Engineer: The target is the protein-export chaperone SecB from Clostridium: MSSTSIDKKIYSNLIDGLKIQNIYLNDLKLTNVNREIKGNSLSVKLDCKLDKIRNIKEKDGILEVFPNFSIQAFSDEDVLQVAFNIDIQFYIRYNIKNLADFEKIYIDTFINQNIPLNIWPYLREIISSLSTRIGFPALVIDPFTIKR

The starting design is a 94-residue minibinder: NEIDLEDFFELFEKVKDVIEEFMSRGAKKIKVSARKDENGRWKITVKGTYEENGEEEEEEVEVDSDVAMSGFIAQILMMATSMYPGVSAYLHLN

A model of the two together, with the target as the first chain:
């Protein structure tokens, strides 16, 4: 089964009826700060693990999720030499018009493909600010906007 | 820094296709890396690692893009790790 087994028109209807009610920071860990690394030559290992547990109140059109993001900064020359780790969990509350009408595959597709896009501005800012607070240069990853 | 959403998902679909091909062929490890080339364009490399006859063998596929923005690439990488939990993803900023 391919990722194109969903009806794009139905998926577009889900997105059209979507509102983000809340995006909150739920948990944050900064660990493994390595003071021996002197560098402006950091790169990142990225990981996005979406929580399989979700709270769905279909009659109210509410979807709550807890996505997890993990960022590991390391030297470009030695990926085993970690500079620091940041682990972030968000809480997101969506209101989705006619939520009960969508099959599970559309909800799963939304979660896997759209949630990272919704979170990006917040994640970007947190990573940059934490990097400088612990004495490293800001990890600057370019912003972008979505054109419709 | 504007991105056409269709172009974004098109690039992601190319990355997905490569990952799924490696998975269908029994790769033990899949690594997605992104690095800027000499012309400032981001290149995405997907590596599959196999074990045959007690030896590890690697194959890789390069997915080209015209994207100059690391944020675009970071999103592609994060979505890949979200859809395929066994995949590791690396963004080389230098």
């Amino acid at each position: 089964m391919s990722s194109t087994s969903i009806d794009k028109k139905i998926y577009s209807n889900l997105i059209d009826g979507l509102k983000i009610q809340n995006i909150y920071l739920n948990d944050l860990k900064l660990t493994n700060v390595n003071r021996e690394i002197k560098g402006n030559s950091l790169s990142v290992k990225l990981d996005c693990k979406l929580d399989k547990i979700r709270n769905i109140k279909e009659k109210d059109g509410i979807l709550e999720v807890f996505p997890n993001f993990s960022i590991q900064a390391f030297s470009d020359e030695d990926v085993l030499q970690v500079a620091f780790n940041i682990d972030i969990q968000f809480y997101i509350r969506y209101n989705i018009k006619n939520l009960a009408d969508f099959e599970k595959i559309y909800i799963d597709t939304f979660i896997n493909q759209n949630i990272p896009l919704n979170i990006w501005p917040y994640l970007r800012e947190i990573i940059s600010s934490l990097s400088t607070r612990i004495g490293f240069p800001a990890l600057v990853i370019d912003p972008f906007t979505i054109k419709r | 820094n504007e991105i056409d959403l269709e172009d974004f998902f098109e690039l992601f679909e190319k990355v997905k296709d490569v990952i799924e091909e490696f998975m269908s062929r029994g790769a033990k490890k899949i690594k997605v890396s992104a690095r800027k080339d000499e012309n400032g364009r981001w290149k995405i490399t997907v590596k599959g690692t196999y074990e045959e006859n007690g030896e590890e063998e690697e194959e890789e596929v390069e997915v080209d893009s015209d994207v100059a923005m690391s944020g675009f690439i970071a999103q592609i990488l994060m979505m890949a790790t979200s859809m395929y939990p066994g995949v590791s993803a690396y963004l080389h900023l230098n």

How does it sit?

Analyst: The complexes are modeled, so every structure and binding outcome here is a prediction, not a measurement. The binder's second helix lies across SecB's Leu46, Cys48, Pro116, Leu117 and Trp120. Its fourth strand pairs with target Val44 and Leu46, while its N-terminus runs along target Thr145 to Lys147.

Engineer: What does Asn1→Ser + Leu5→Glu do to the binder?

Analyst: Computed binding goes down. Ser1 keeps the backbone hydrogen bond to target Thr145. Glu5, in the first helix, still touches target Ile146 and adds a salt bridge to Arg148, which may not repay the loss of a hydrophobic side chain. The starting design remains the parent.

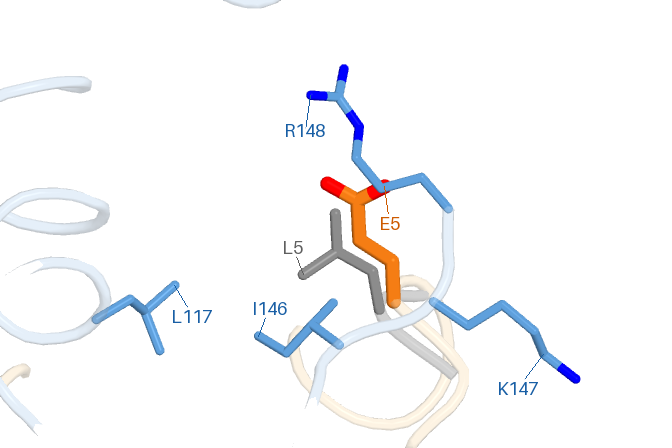
Leu5→Glu beside target Ile146, Lys147 and Arg148, with the old side chain gray, the new one orange and target residues blue. Here and below, any dashes link polar atoms that lie close in one sampled model; the text counts only contacts that most of the models share.

Engineer: And Ser82→Ile, in the second helix?

Analyst: It is expected to reduce affinity. Isoleucine reaches target Pro116 but gives up the hydrogen bonds to target Asn112 and the Cys48 backbone. Its branched bulk probably holds the backbones apart.

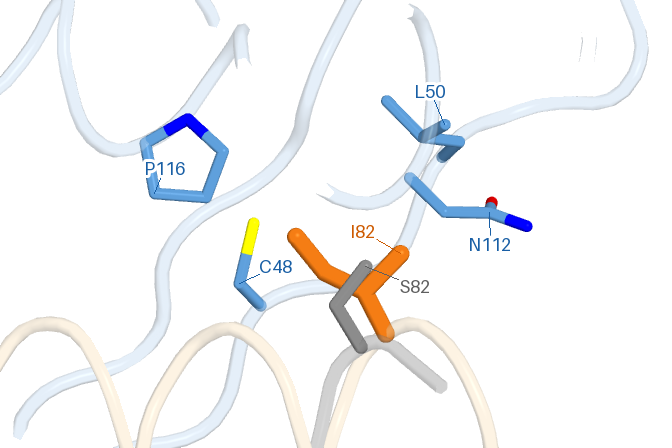
Ser82→Ile among target Cys48, Leu50, Asn112 and Pro116.

Engineer: What about Ile3→Val + Ser82→Ala?

Analyst: This variant is expected to be a stronger binder and becomes the parent. Val3 keeps its backbone pairing and touches target Ile146 as well as Phe144. Ala82 loses the bond to target Asn112 but retains the Cys48 backbone bond and the Leu50 contact. Compact nonpolar residues seem to fit, though neither edit can be credited alone.

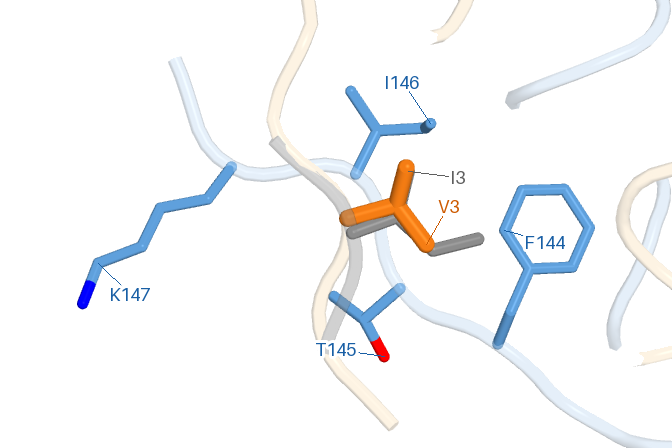
Ile3→Val alongside target Phe144 to Lys147.

Engineer: How does Asp4→Tyr + Ala89→Met fare?

Analyst: The predicted effect is strongly negative. Tyr4 leans against target Lys147, while Met89, in the fourth strand, merely keeps the backbone bond to target Leu46. Binder Ala82 loses its bond to target Cys48, so added bulk may disturb how the helix sits.

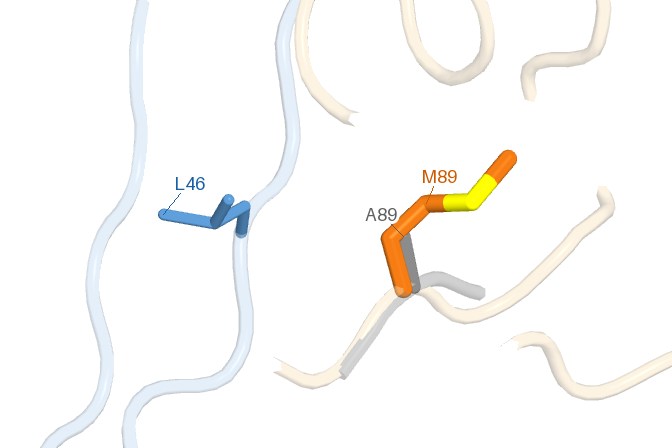
Ala89→Met next to target Leu46.

Engineer: Ala82→Glu + Met83→Asn?

Analyst: Computed binding goes down sharply. Glu82 loses the backbone bond to target Cys48 and the contact with Leu50, and Asn83 lets go of target Gln113. A longer, charged residue plausibly fits badly at 82, but either edit could contribute.

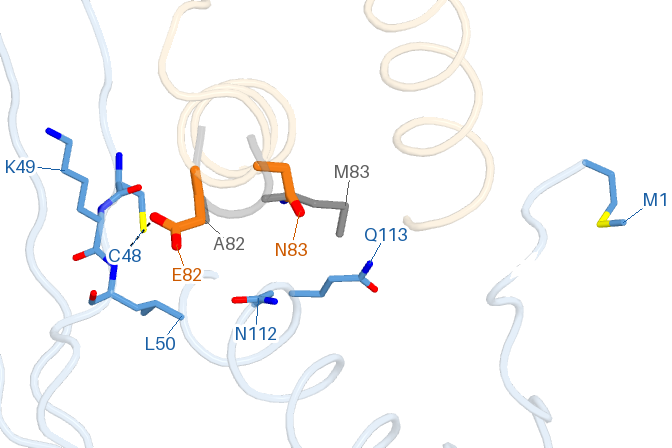
Ala82→Glu + Met83→Asn near target Cys48, Leu50, Asn112 and Gln113.

Engineer: What happens with Met69→Gln + Leu91→Ile?

Analyst: The variant is expected to be a much weaker binder. In the loop before the second helix, Gln69 loses methionine's contact with target Phe144. Ile91 preserves the strand pairing, but its side chain trades target Val44 and Ile141 for Leu46. Shape may matter there as well as hydrophobicity.

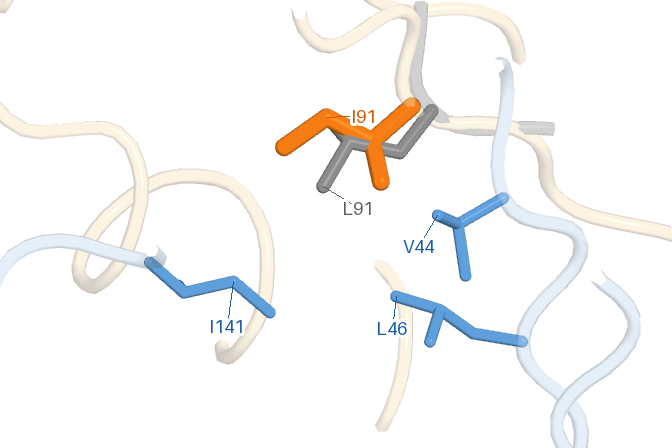
Leu91→Ile with target Val44, Leu46 and Ile141.

Engineer: And Phe72→Ala?

Analyst: It is predicted to be neutral, so the parent stays. The ring on the second helix only grazes target Phe144, and alanine settles against that same residue, suggesting that the ring is dispensable.

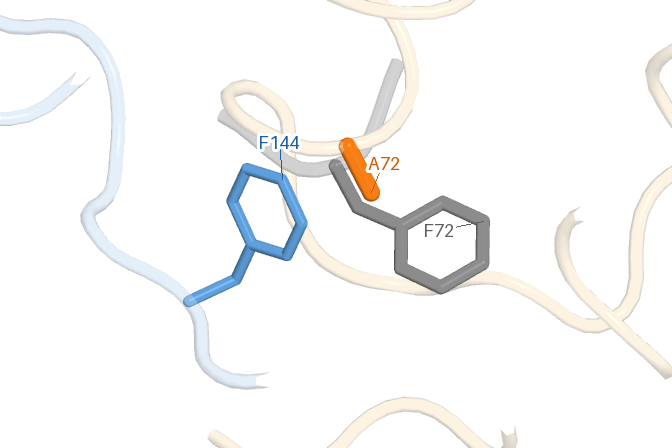
Phe72→Ala beside target Phe144.

Engineer: What about Ala82→Gly + Ala89→Tyr?

Analyst: The pair is predicted to be highly deleterious. In the parent, these alanines form backbone bonds to target Cys48 and Leu46. The variant cannot be placed reliably on SecB, so contacts cannot explain the result or single out an edit.

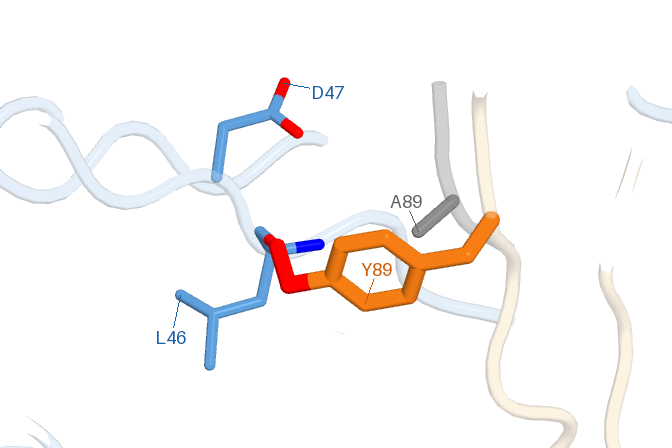
Ala89→Tyr with target Leu46 and Asp47.

Engineer: Ala68→Leu + Asn94→Tyr?

Analyst: These are expected to reduce affinity greatly. Loop residue 68 only brushes target Asp142 either way. At the C-terminus, Tyr94 gives up asparagine's hydrogen bonds to target Ser41 and Asp76 and bonds to the Ala138 backbone instead. Binder His92 also loses target Phe74 and Asp76, suggesting a disrupted polar network.

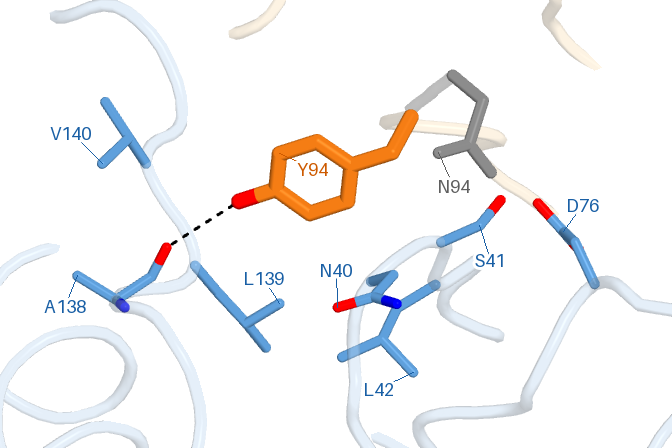
Asn94→Tyr among target Ser41, Leu42, Asp76 and Ala138.

Engineer: How about Asn1→His + Asn94→Tyr?

Analyst: Computed binding again falls steeply. His1 keeps the backbone bond to target Thr145, while Tyr94 makes the same exchange as before. Tyrosine is the likely cause, being common to both variants, although it never appears alone.

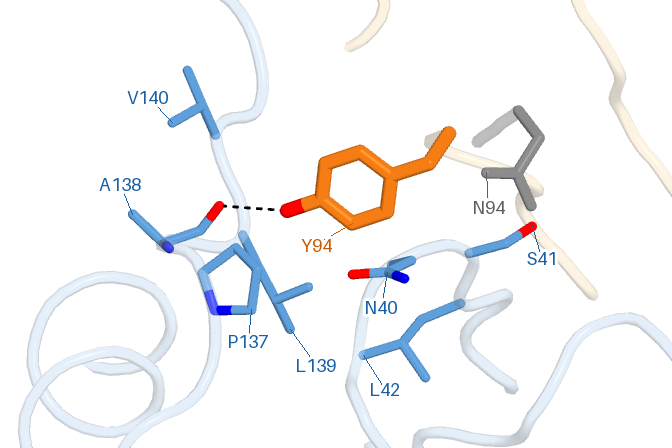
Asn94→Tyr near target Ser41, Leu42, Pro137 and Ala138.

Engineer: What does Lys16→Arg do?

Analyst: Computed binding is essentially unchanged, and the edit is not kept. Lysine, in the first helix, has no lasting contact with SecB, and arginine only skims target Ser3, as one might expect of a peripheral position.

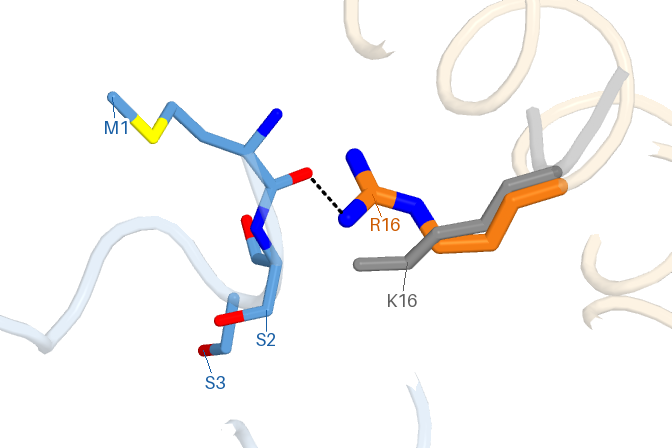
Lys16→Arg near target Met1, Ser2 and Ser3.

Engineer: And Met69→Asn + Met78→Leu?

Analyst: The predicted effect is positive, making this the parent. Asn69 leaves target Phe144 to rest against Asp142 and hydrogen-bond to the Pro143 backbone. Leu78, in the second helix, stays among target Leu46, Phe69 and Trp120, exchanging Leu123 for Cys48. The new bond, the less flexible leucine or both may account for the gain.

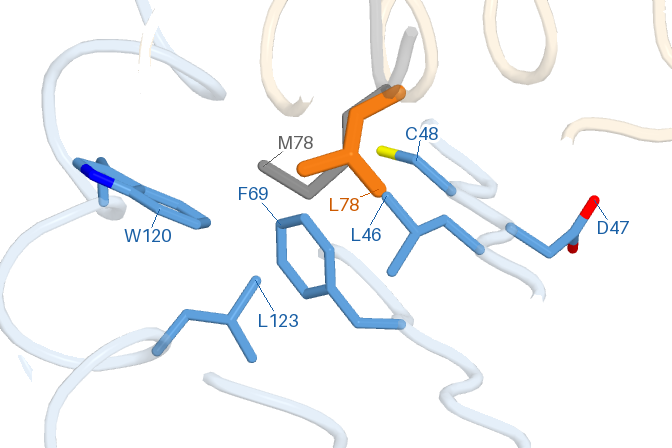
Met78→Leu among target Leu46, Cys48, Phe69, Trp120 and Leu123.

Engineer: What about Phe9→Ile + Asn69→Arg?

Analyst: That is expected to give a far weaker binder. Ile9, in the first helix, loses the ring's contact with target Gln113. Arg69 still touches target Asp142 but forms no salt bridge and drops the Pro143 bond. Either loss could matter.

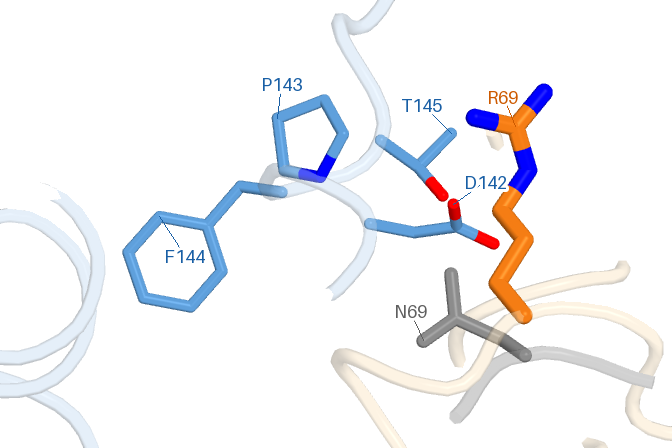
Asn69→Arg beside target Asp142 to Thr145.

Engineer: Gln75→Val?

Analyst: It is expected to enhance affinity and is carried forward. On the second helix, valine gives up a hydrogen bond to the target's Pro116 backbone but still nestles among Pro116, Leu117, Trp120 and Phe144. That nonpolar patch probably suits a compact hydrocarbon better than an amide, which is costly to take out of water.

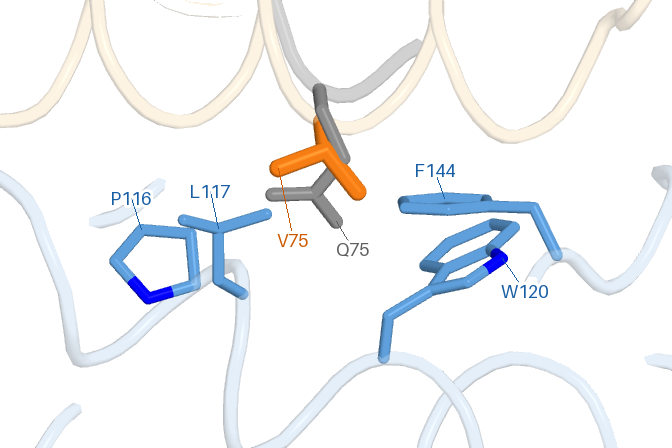
Gln75→Val among target Pro116, Leu117, Trp120 and Phe144.

Engineer: How does Ala82→Gly + Tyr90→Phe fare?

Analyst: The predicted effect is neutral, and the parent stays. Gly82 keeps the backbone bond to target Cys48 without alanine's packing. Phe90 lies against target Lys45 and Phe74 as tyrosine does, so the hydroxyl looks unnecessary. Tolerance of glycine here points toward Tyr89 as the problem in the earlier pair, though the parents differ.

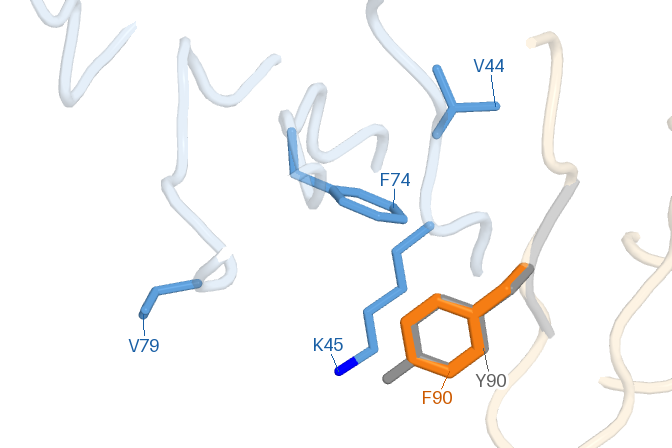
Tyr90→Phe with target Val44, Lys45, Phe74 and Val79.

Engineer: And Gly71→Lys?

Analyst: It is predicted to be strongly deleterious. Gly71, early in the second helix, lightly touches target Trp120, Ile141, Asp142 and Phe144. Lysine finds no stable partner, the binder shifts, and its N-terminus loses the backbone bonds to target Thr145. There is probably no room for a long, charged side chain.

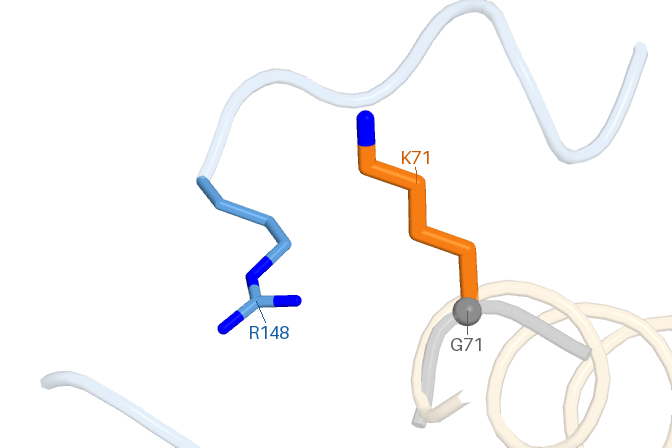
Gly71→Lys with target Arg148, the old binder overlaid on the new pose.

Engineer: Which design comes out best overall?

Analyst: The one carrying Ile3→Val + Met69→Asn + Gln75→Val + Met78→Leu + Ser82→Ala. It is expected to be a much stronger binder than the start, and its interface is modeled with confidence.

Its sequence is: NEVDLEDFFELFEKVKDVIEEFMSRGAKKIKVSARKDENGRWKITVKGTYEENGEEEEEEVEVDSDVANSGFIAVILLMATAMYPGVSAYLHLN

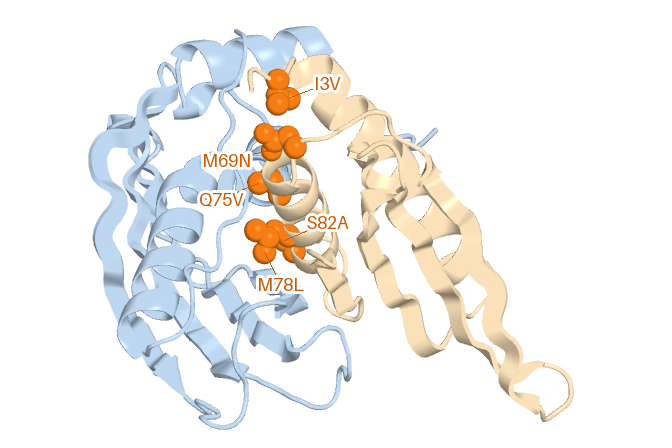
The final complex, with SecB pale blue, the binder pale orange and side chains that differ from the start as orange spheres.

Engineer: So what does this target want from a binder?

Analyst: The predictions favor a helix with compact hydrophobic side chains around target Trp120: valine at binder position 75, the clearest single gain, and leucine at 78. They favor a small residue at 82, allowing the backbone bond to target Cys48, and glycine over lysine at 71. Binder Asn69 and Ser70 supply short polar groups that bond to target Pro143 and Asp142.

Backbone pairing holds both flanks, through binder residues 1 and 3 on one side and 89 and 91 on the other. There the favored binder has nonpolar Val3 and Leu91, a small Ala89, an aromatic ring at 90, and Asn94 bonding to target Ser41 and Asp76. The predictions argue against lysine at 71 and isoleucine at 82. Less certainly, since the edits come in pairs, they also disfavor bulk at 89 or 94, glutamate at 82, isoleucine at 91 and longer polar residues at 69.